The target was the molybdopterin synthase sulfur carrier subunit from Nitrososphaerota.

Target sequence: MITVKTKYYAYLRELTGIREEEITLSEGATVLTLIEYLVKKYGASFKSYILADNMGLKPSIVIAINGVKISDDPLNRRLRDGDTLVILPPISGGVNV

Starting nanobody, numbered sequentially along the chain: EVQLVESGGGVVQPGGSLRLSCAASGSISDDNVMAWYRQAPGKQRELVALIRDEDPPFSADSVKGRFTISRVNAKDTVYLQMNSLRPEDTALYYCYMFQYSPRRAELYWGQGTLVTVSS

Predicted starting complex, target first:
């Protein structure tokens, strides 16, 4: 098992109700694994905010791991024990949340 | 514990079709996320397709329009229809099942079925 930390900013803090959390994942987990867990945990509002109509990640959503933005194929990126993942939503009036 | 067993792999010529099957040892439902991954020699494992809930199926850009995931919950089976196969599709194909747990993500992987696309 691996443990990763997720950090939430802007409207994602409202949707999750927290600033960050630690999540336990099976070995070999990817960003997709983490996203599917969060979608199940936080429900339809979270899902519709980060997933596109084709059910992949919205292009406007930015994923960073350990401070490094993942620009190419983020859903396939493997996670390692101790990774910090940041989900940055589209900037749309959410600065004051 | 859920066991996933893939079948349907084999050798096929470019332009051909295959249908992969994944049988689950337990019941599957719309609450489970089911997917297919593949891994070519020397490459990272990559997502090919997934299906969740009542959502439309998702296919990765590399196979969009050619591969389609489907599931028949009454048979506890997930399929990958592979059309217009290319040599770069040669890989070990894995079935994947995600189950939500309140404190952790639970994953189940099959052992893989080999697809070889060559003349």
């Amino acid at each position: 098992m691996i443990t990763v930390k997720t950090k939430y900013y802007a409207y994602l803090r409202e949707l999750t109700g927290i600033r960050e959390e630690e999540i336990t994942l099976s070995e070999g987990a990817t960003v997709l694994t983490l996203i599917e867990y969060l979608v199940k945990k936080y429900g339809a509002s979270f899902k519709s905010y980060i997933l596109a109509d084709n059910m992949g990640l919205k292009p406007s959503i930015v994923i960073a791991i350990n401070g490094v933005k993942i620009s190419d194929d983020p859903l396939n990126r493997r996670l390692r024990d101790g990774d910090t993942l940041v989900i940055l939503p589209p900037i749309s009036g959410g600065v004051n949340v | 514990e859920v066991q996933l067993v893939e079948s349907g792999g084999g050798v096929v010529q470019p332009g051909g079709s295959l249908r992969l099957s994944c049988a689950a040892s337990g019941s599957i439902s719309d609450d489970n996320v089911m997917a297919w991954y593949r891994q070519a020699p020397g490459k990272q494992r990559e997502l090919v397709a997934l299906i969740r809930d009542e959502d439309p199926p998702f296919s990765a850009d590399s196979v969009k329009g050619r591969f389609t995931i489907s599931r028949v919950n009454a048979k506890d089976t997930v399929y990958l229809q592979m059309n217009s196969l290319r040599p770069e599709d040669t890989a070990l194909y894995y079935c994947y099942m995600f189950q939500y747990s309140p404190r952790r993500a639970e994953l189940y992987w099959g052992q893989g079925t080999l697809v070889t696309v060559s003349s």

All structures and binding outcomes here were computed predictions, with nothing measured.

The first round made R103G in CDR3, and the variant was predicted to bind more tightly than the start. The arginine had only grazed target T24, whereas glycine formed a backbone-to-backbone hydrogen bond with it and also bonded through its backbone to target Y37. Glycine's flexibility probably let the loop settle there. Although binder R52 lost its bond to the target M55 backbone and binder D53 its salt bridge to target K47, this design became the reference.

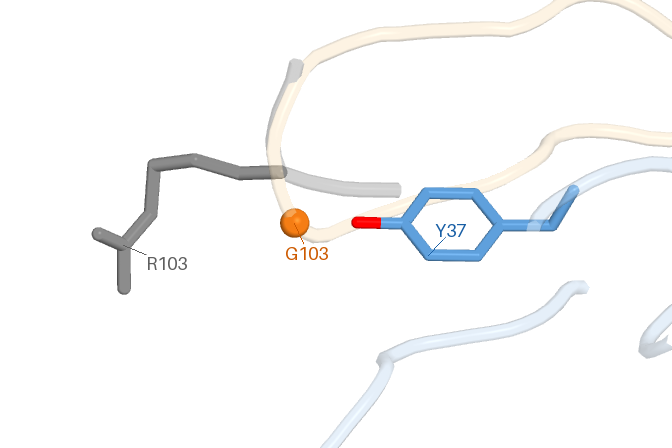
R103G near target Y37, with the old side chain gray, the new one orange and target residues blue. In every panel, a dashed line is a polar contact in that particular model; the text goes by what most predictions agree on, which may be fewer bonds.

Round 2 tried L107H in CDR3, and predicted binding was far weaker. Leucine had packed against target S26, A29 and T33, with a backbone hydrogen bond to S26. The histidine variant could not be placed reliably, so this setting may have suited a nonpolar side chain better.

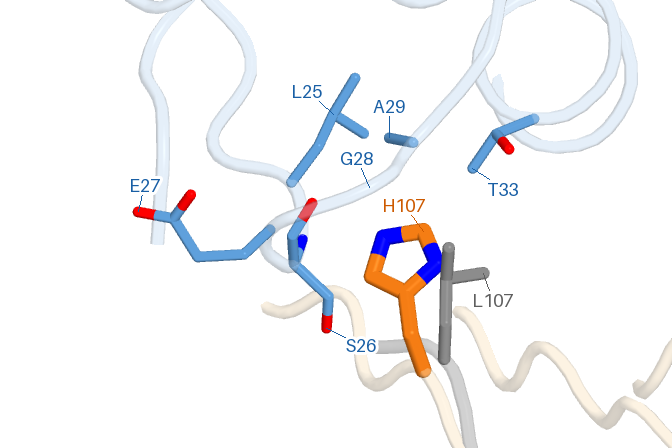
L107H laid onto the reference pose, beside target L25 to A29 and T33.

With R52H in CDR2, round 3 was predicted to bind much more weakly, and its pose was uncertain. Arginine had lain against target E36 and M55 and formed a salt bridge with E36, despite the like charge of target K47 nearby. Histidine, shorter and mostly neutral, probably could not replace that pairing.

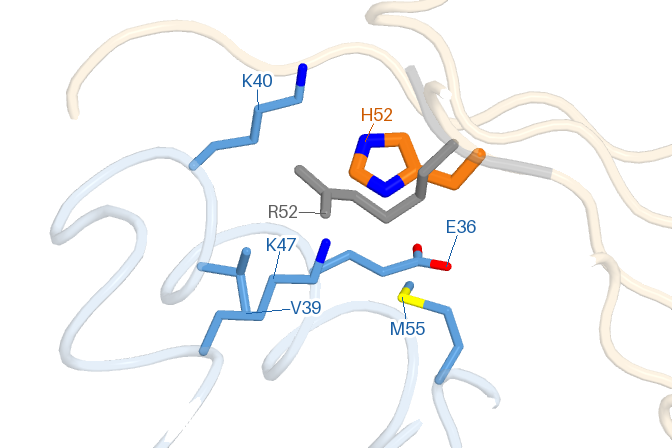
R52H with target E36, V39, K40, K47 and M55.

P102V, the CDR3 mutation in round 4, was predicted to weaken binding. Proline had only brushed target Y37, so lost contact hardly explained why the variant lacked a dependable pose. Its ring may instead have held the loop in shape.

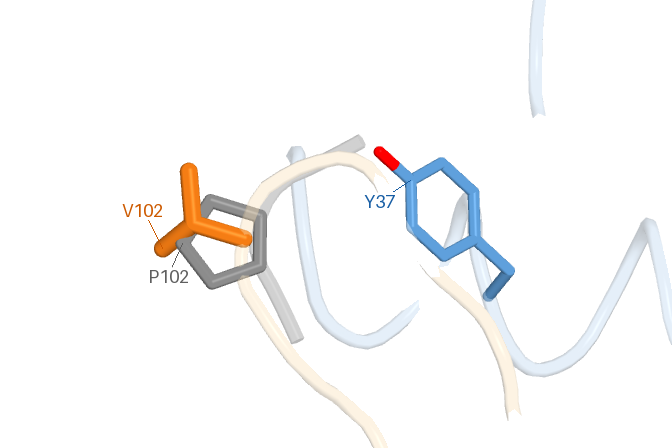
P102V beside target Y37.

Round 5 introduced D55N in CDR2, which was predicted to bind more tightly. The salt bridge to target K47 became a hydrogen bond, the asparagine packed against target M55, and binder R52 regained its bond to that methionine's backbone. A neutral amide apparently served both the lysine and the nonpolar methionine. This became the reference.

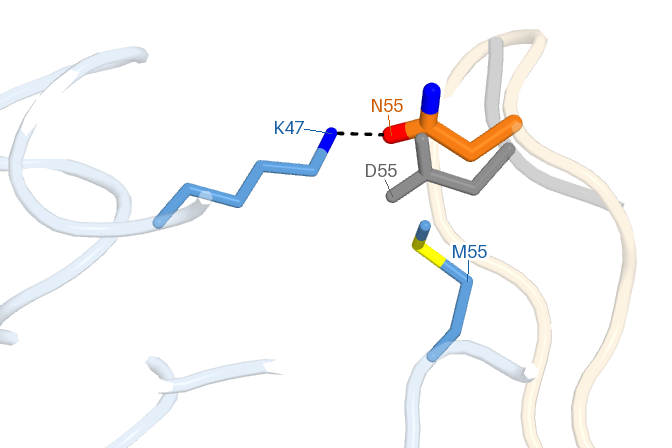
D55N with target K47 and M55.

In round 6, F98S in CDR3 gave weaker predicted binding. Phenylalanine had covered T33, E36 and Y37 on a target helix, while serine, probably too short, made no lasting contact. Binder Y100 and R104 picked up packing, but binder D31 lost its backbone bond to target K40, and binder R52 and N55 lost contacts with target M55.

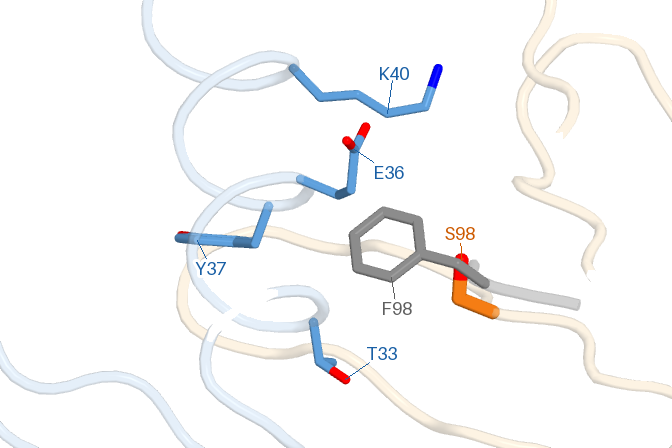
F98S facing target T33, E36, Y37 and K40.

Round 7 tested F98I, and it too was predicted to bind more weakly than the reference. Isoleucine kept the packing on target T33 and E36 but missed Y37. Binder D31 traded its backbone bond to target K40 for a salt bridge, and binder F58 and Y100 lost packing on target G56 and K41, respectively. Nonpolar character alone seemed insufficient here.

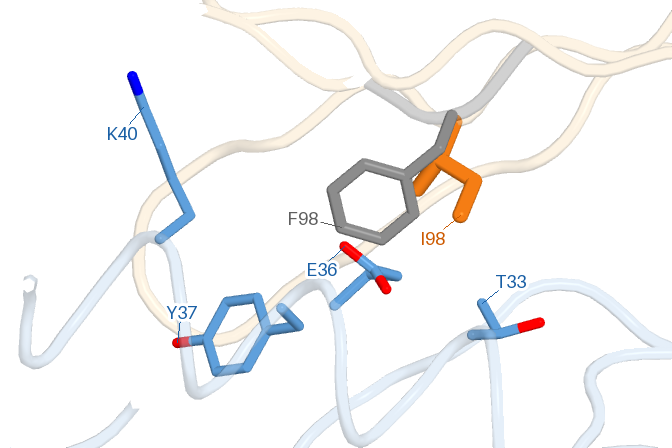
F98I facing target T33, E36, Y37 and K40.

S101G in CDR3 followed in round 8, with far weaker predicted binding. Serine had scarcely touched target Y37, and the contacts did not explain why the variant had no reliable pose. Glycine may have made this part of the loop too mobile.

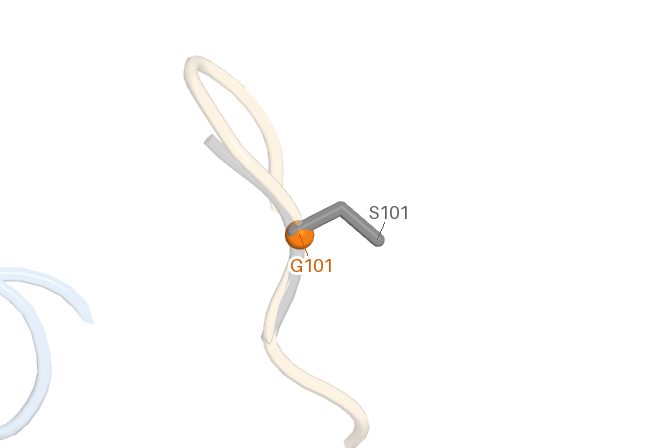
Close-up of S101G, with no target residue near enough to draw.

Round 9 made F98Q, and the model predicted tighter binding. Glutamine gave up the ring's packing on target E36 and Y37, but stayed against T33 and hydrogen bonded to its backbone. That bond, which neither serine nor isoleucine had made, plausibly compensated. Binder R104 also gained packing on target M1, while binder D31 and R52 lost their bonds involving backbone atoms. The reference now carried R103G, D55N and F98Q.

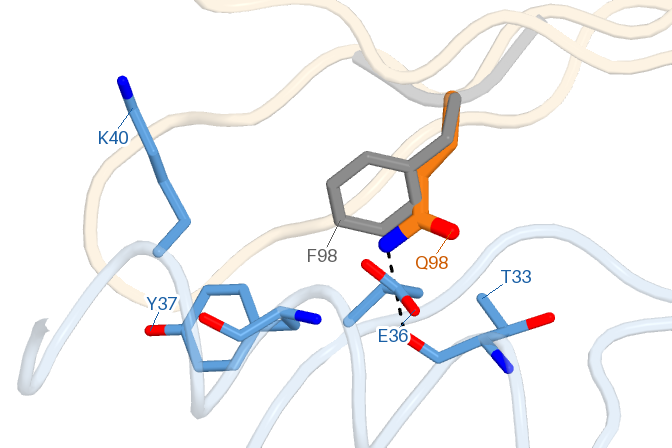
F98Q facing target T33, E36, Y37 and K40.

D31E in CDR1 left predicted binding essentially unchanged in round 10. Aspartate had packed against target K40 and formed a salt bridge with it, while the longer glutamate made only glancing contact. The bridge seemed to add little, and the reference stood.

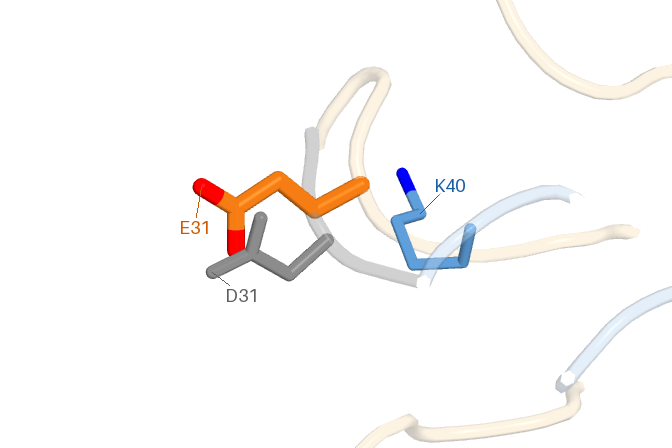
D31E beside target K40.

Round 11 applied L107H to the current reference, and it was again predicted to bind far more weakly. No credible pose replaced leucine's contacts with target S26, A29 and T33. The mutations at binder positions 55 and 98 had evidently not made histidine acceptable.

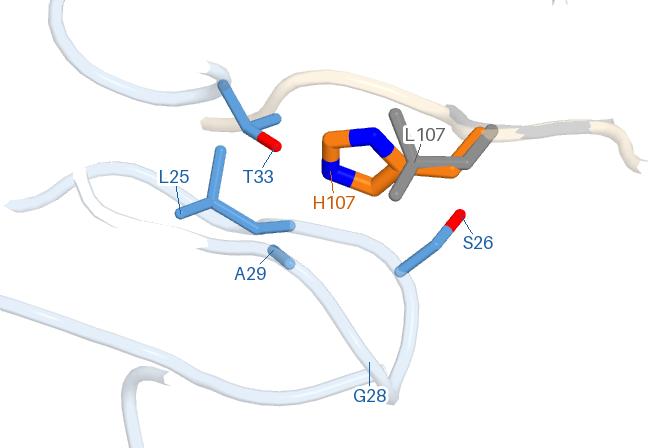
L107H laid onto the reference pose, near target L25, S26, G28, A29 and T33.

Round 12 combined D31T, L50A, G103L and L107F, and predicted binding fell steeply. The original residues had supplied, respectively, the salt bridge to target K40, CDR2 packing on target L32 and E36, backbone bonds to target T24 and Y37, and packing around target A29. With the pose uncertain and all these sites altered together, no single mutation could be blamed.

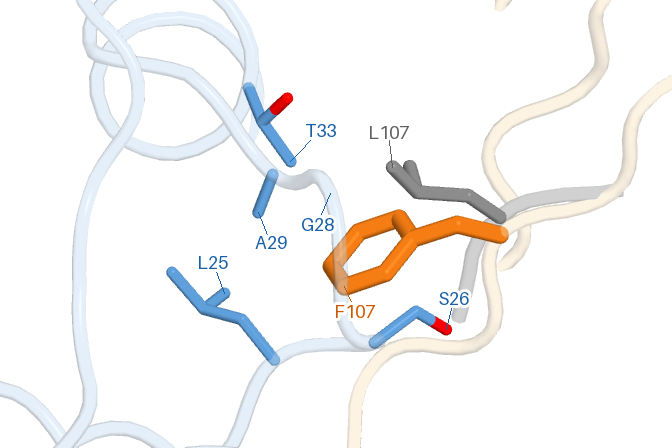
L107F laid onto the reference pose, near target L25, S26, G28, A29 and T33.

In round 13, Y100K in CDR3 was predicted to bind much more weakly and yielded no trustworthy pose. Tyrosine had rested on target Y37, K40 and K41. Lysine removed the broad ring and would have put a positive charge beside those target lysines, and either effect could have hurt.

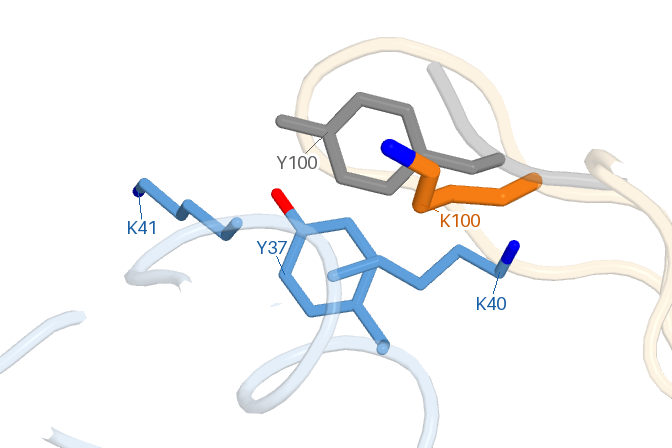
Y100K with target Y37, K40 and K41.

Round 14 combined D31Q, F58G, Q98I and L107H, and the result was predicted to bind more tightly. Glutamine replaced the salt bridge to target K40 with a hydrogen bond. Isoleucine lost the bond to target T33 but packed on T33 and E36. Histidine kept the backbone bond to target S26, lay along S26, G28 and A29 rather than T33, and bonded to the E27 backbone. In CDR2, G58 barely reached target M55, where the phenylalanine had packed, and binder L47 and L50 took up that surface. Binder R45 gained a backbone bond to target N76, while binder Y100 left target K41.

Isoleucine at 98 and histidine at 107 had each lowered predicted binding when introduced singly, so their effects seemed to depend on context. Perhaps removing the F58 ring let the nanobody reseat, but no variant isolated that. All four mutations entered the reference.

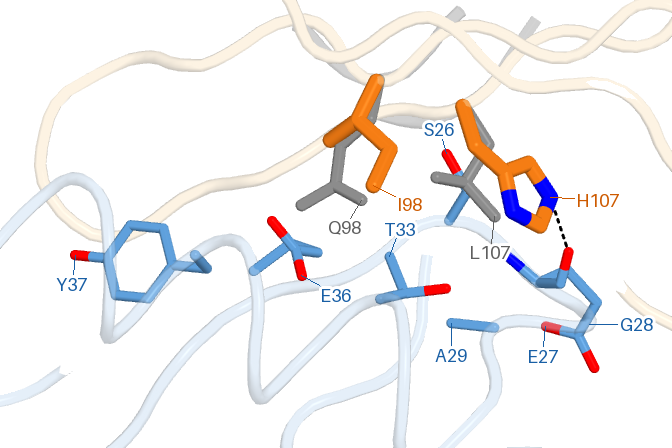
L107H and Q98I with target S26 to A29, T33, E36 and Y37.

Y100F, in round 15, brought tighter predicted binding and was carried forward. Phenylalanine kept the packing on target E36, Y37 and K40 while dropping tyrosine's hydrogen bond to the E36 backbone. Taken with the lysine result, this suggested that the ring mattered, and that the hydroxyl may not have repaid the cost of shedding water.

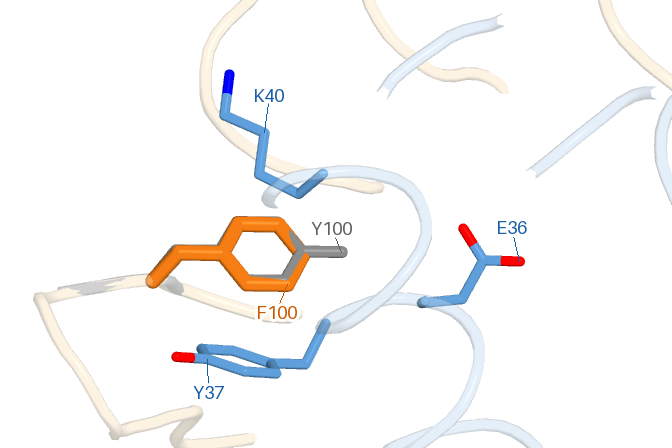
Y100F against target E36, Y37 and K40.

Round 16 reverted a CDR1 residue with Q31D, and predicted binding stayed about level. Packing and a salt bridge replaced the hydrogen bond to target K40. As with glutamate earlier, the exact pairing seemed unimportant, and glutamine was retained.

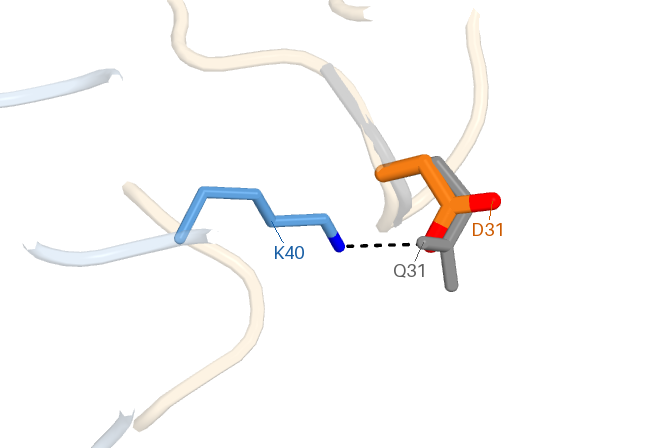
Q31D beside target K40.

S59R in CDR2 made no appreciable difference to predicted binding in round 17. Both residues only skimmed target M55, and binder K64 lost its salt bridge to target D53 without evident cost. The position appeared peripheral, and the reference was kept.

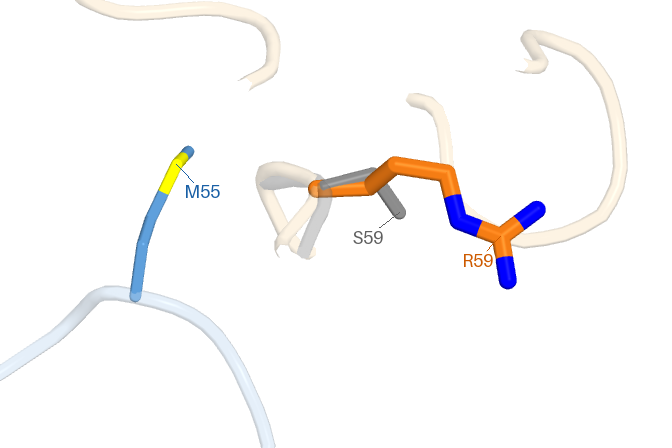
S59R near target M55.

In round 18, Y96N in CDR3 was predicted to bind far more weakly. Tyrosine had hydrogen bonded to target T33, while the shorter asparagine held no stable contact. Binder H107 also lost its contacts with target E27 and G28, suggesting that the tyrosine helped position the other end of CDR3.

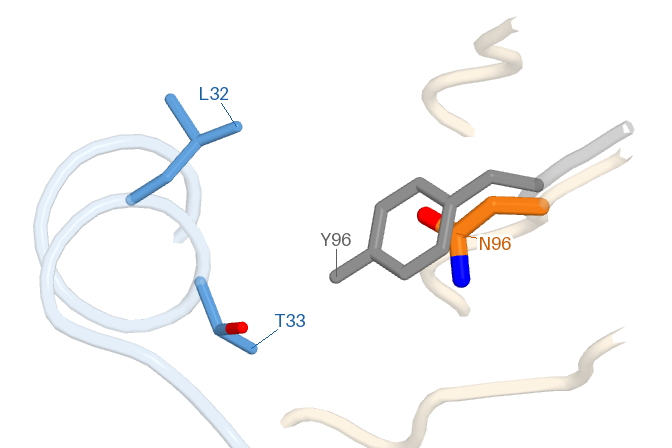
Y96N with target L32 and T33.

Round 19 made L50F in CDR2, with much weaker predicted binding. Leucine had fitted against target E36 and M55, but the variant could not be positioned with confidence. The larger, rigid ring probably crowded that space.

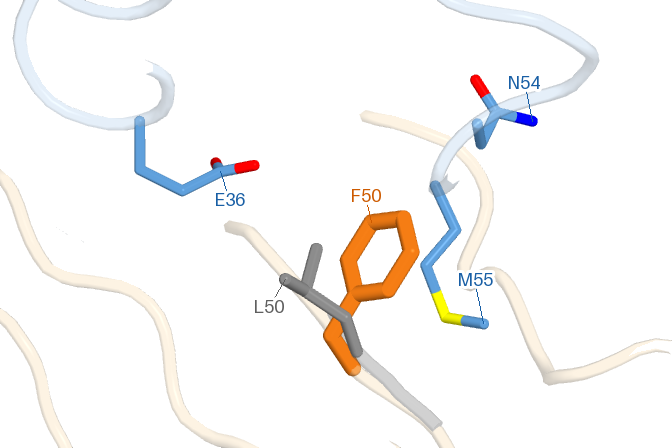
L50F laid onto the reference pose, near target E36, N54 and M55.

The best design overall was the one from round 15, carrying D31Q, D55N, F58G, F98I, Y100F, R103G and L107H. It had a confidently modelled interface and was predicted to bind far more tightly than the start.

Final sequence: EVQLVESGGGVVQPGGSLRLSCAASGSISDQNVMAWYRQAPGKQRELVALIRDENPPGSADSVKGRFTISRVNAKDTVYLQMNSLRPEDTALYYCYMIQFSPGRAEHYWGQGTLVTVSS

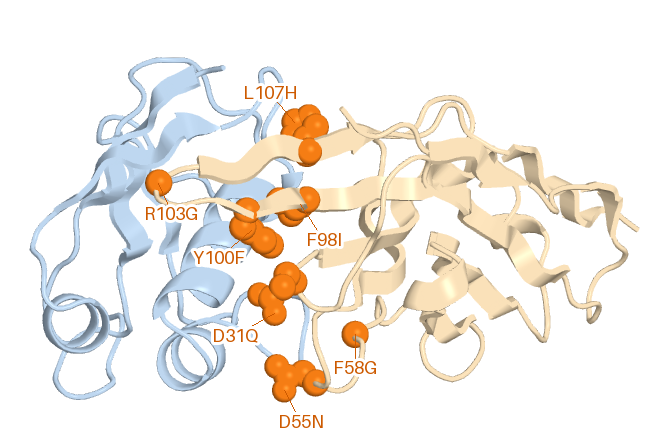
The final complex, with the target pale blue, the binder pale orange and side chains that differ from the start as orange spheres.

The predictions favored a binder that covered the target helix from T33 to K40 and laid its CDR3 backbone along target T24 and S26, using binder G103 and A105. On the helix they favored an aromatic ring at binder 100, preferably phenylalanine, a tyrosine at 96 reaching target T33, and an arginine at 52 pairing with target E36. Leucines at binder 47 and 50 covered target M55. Asparagine was preferred to aspartate at binder 55, though its contacts did not persist in the final model, and position 31 accepted an acid or an amide near target K40.

Other preferences depended on the surroundings. As single mutations, glutamine did best at binder 98 and histidine did poorly at 107, yet I98 and H107 were accommodated together with Q31 and G58. The predictions argued against lysine at binder 100, a bulky ring at 50, shorter side chains at 52 and 96, and serine at 98. They also favored keeping binder S101 and P102, which probably shaped the loop while hardly touching the target.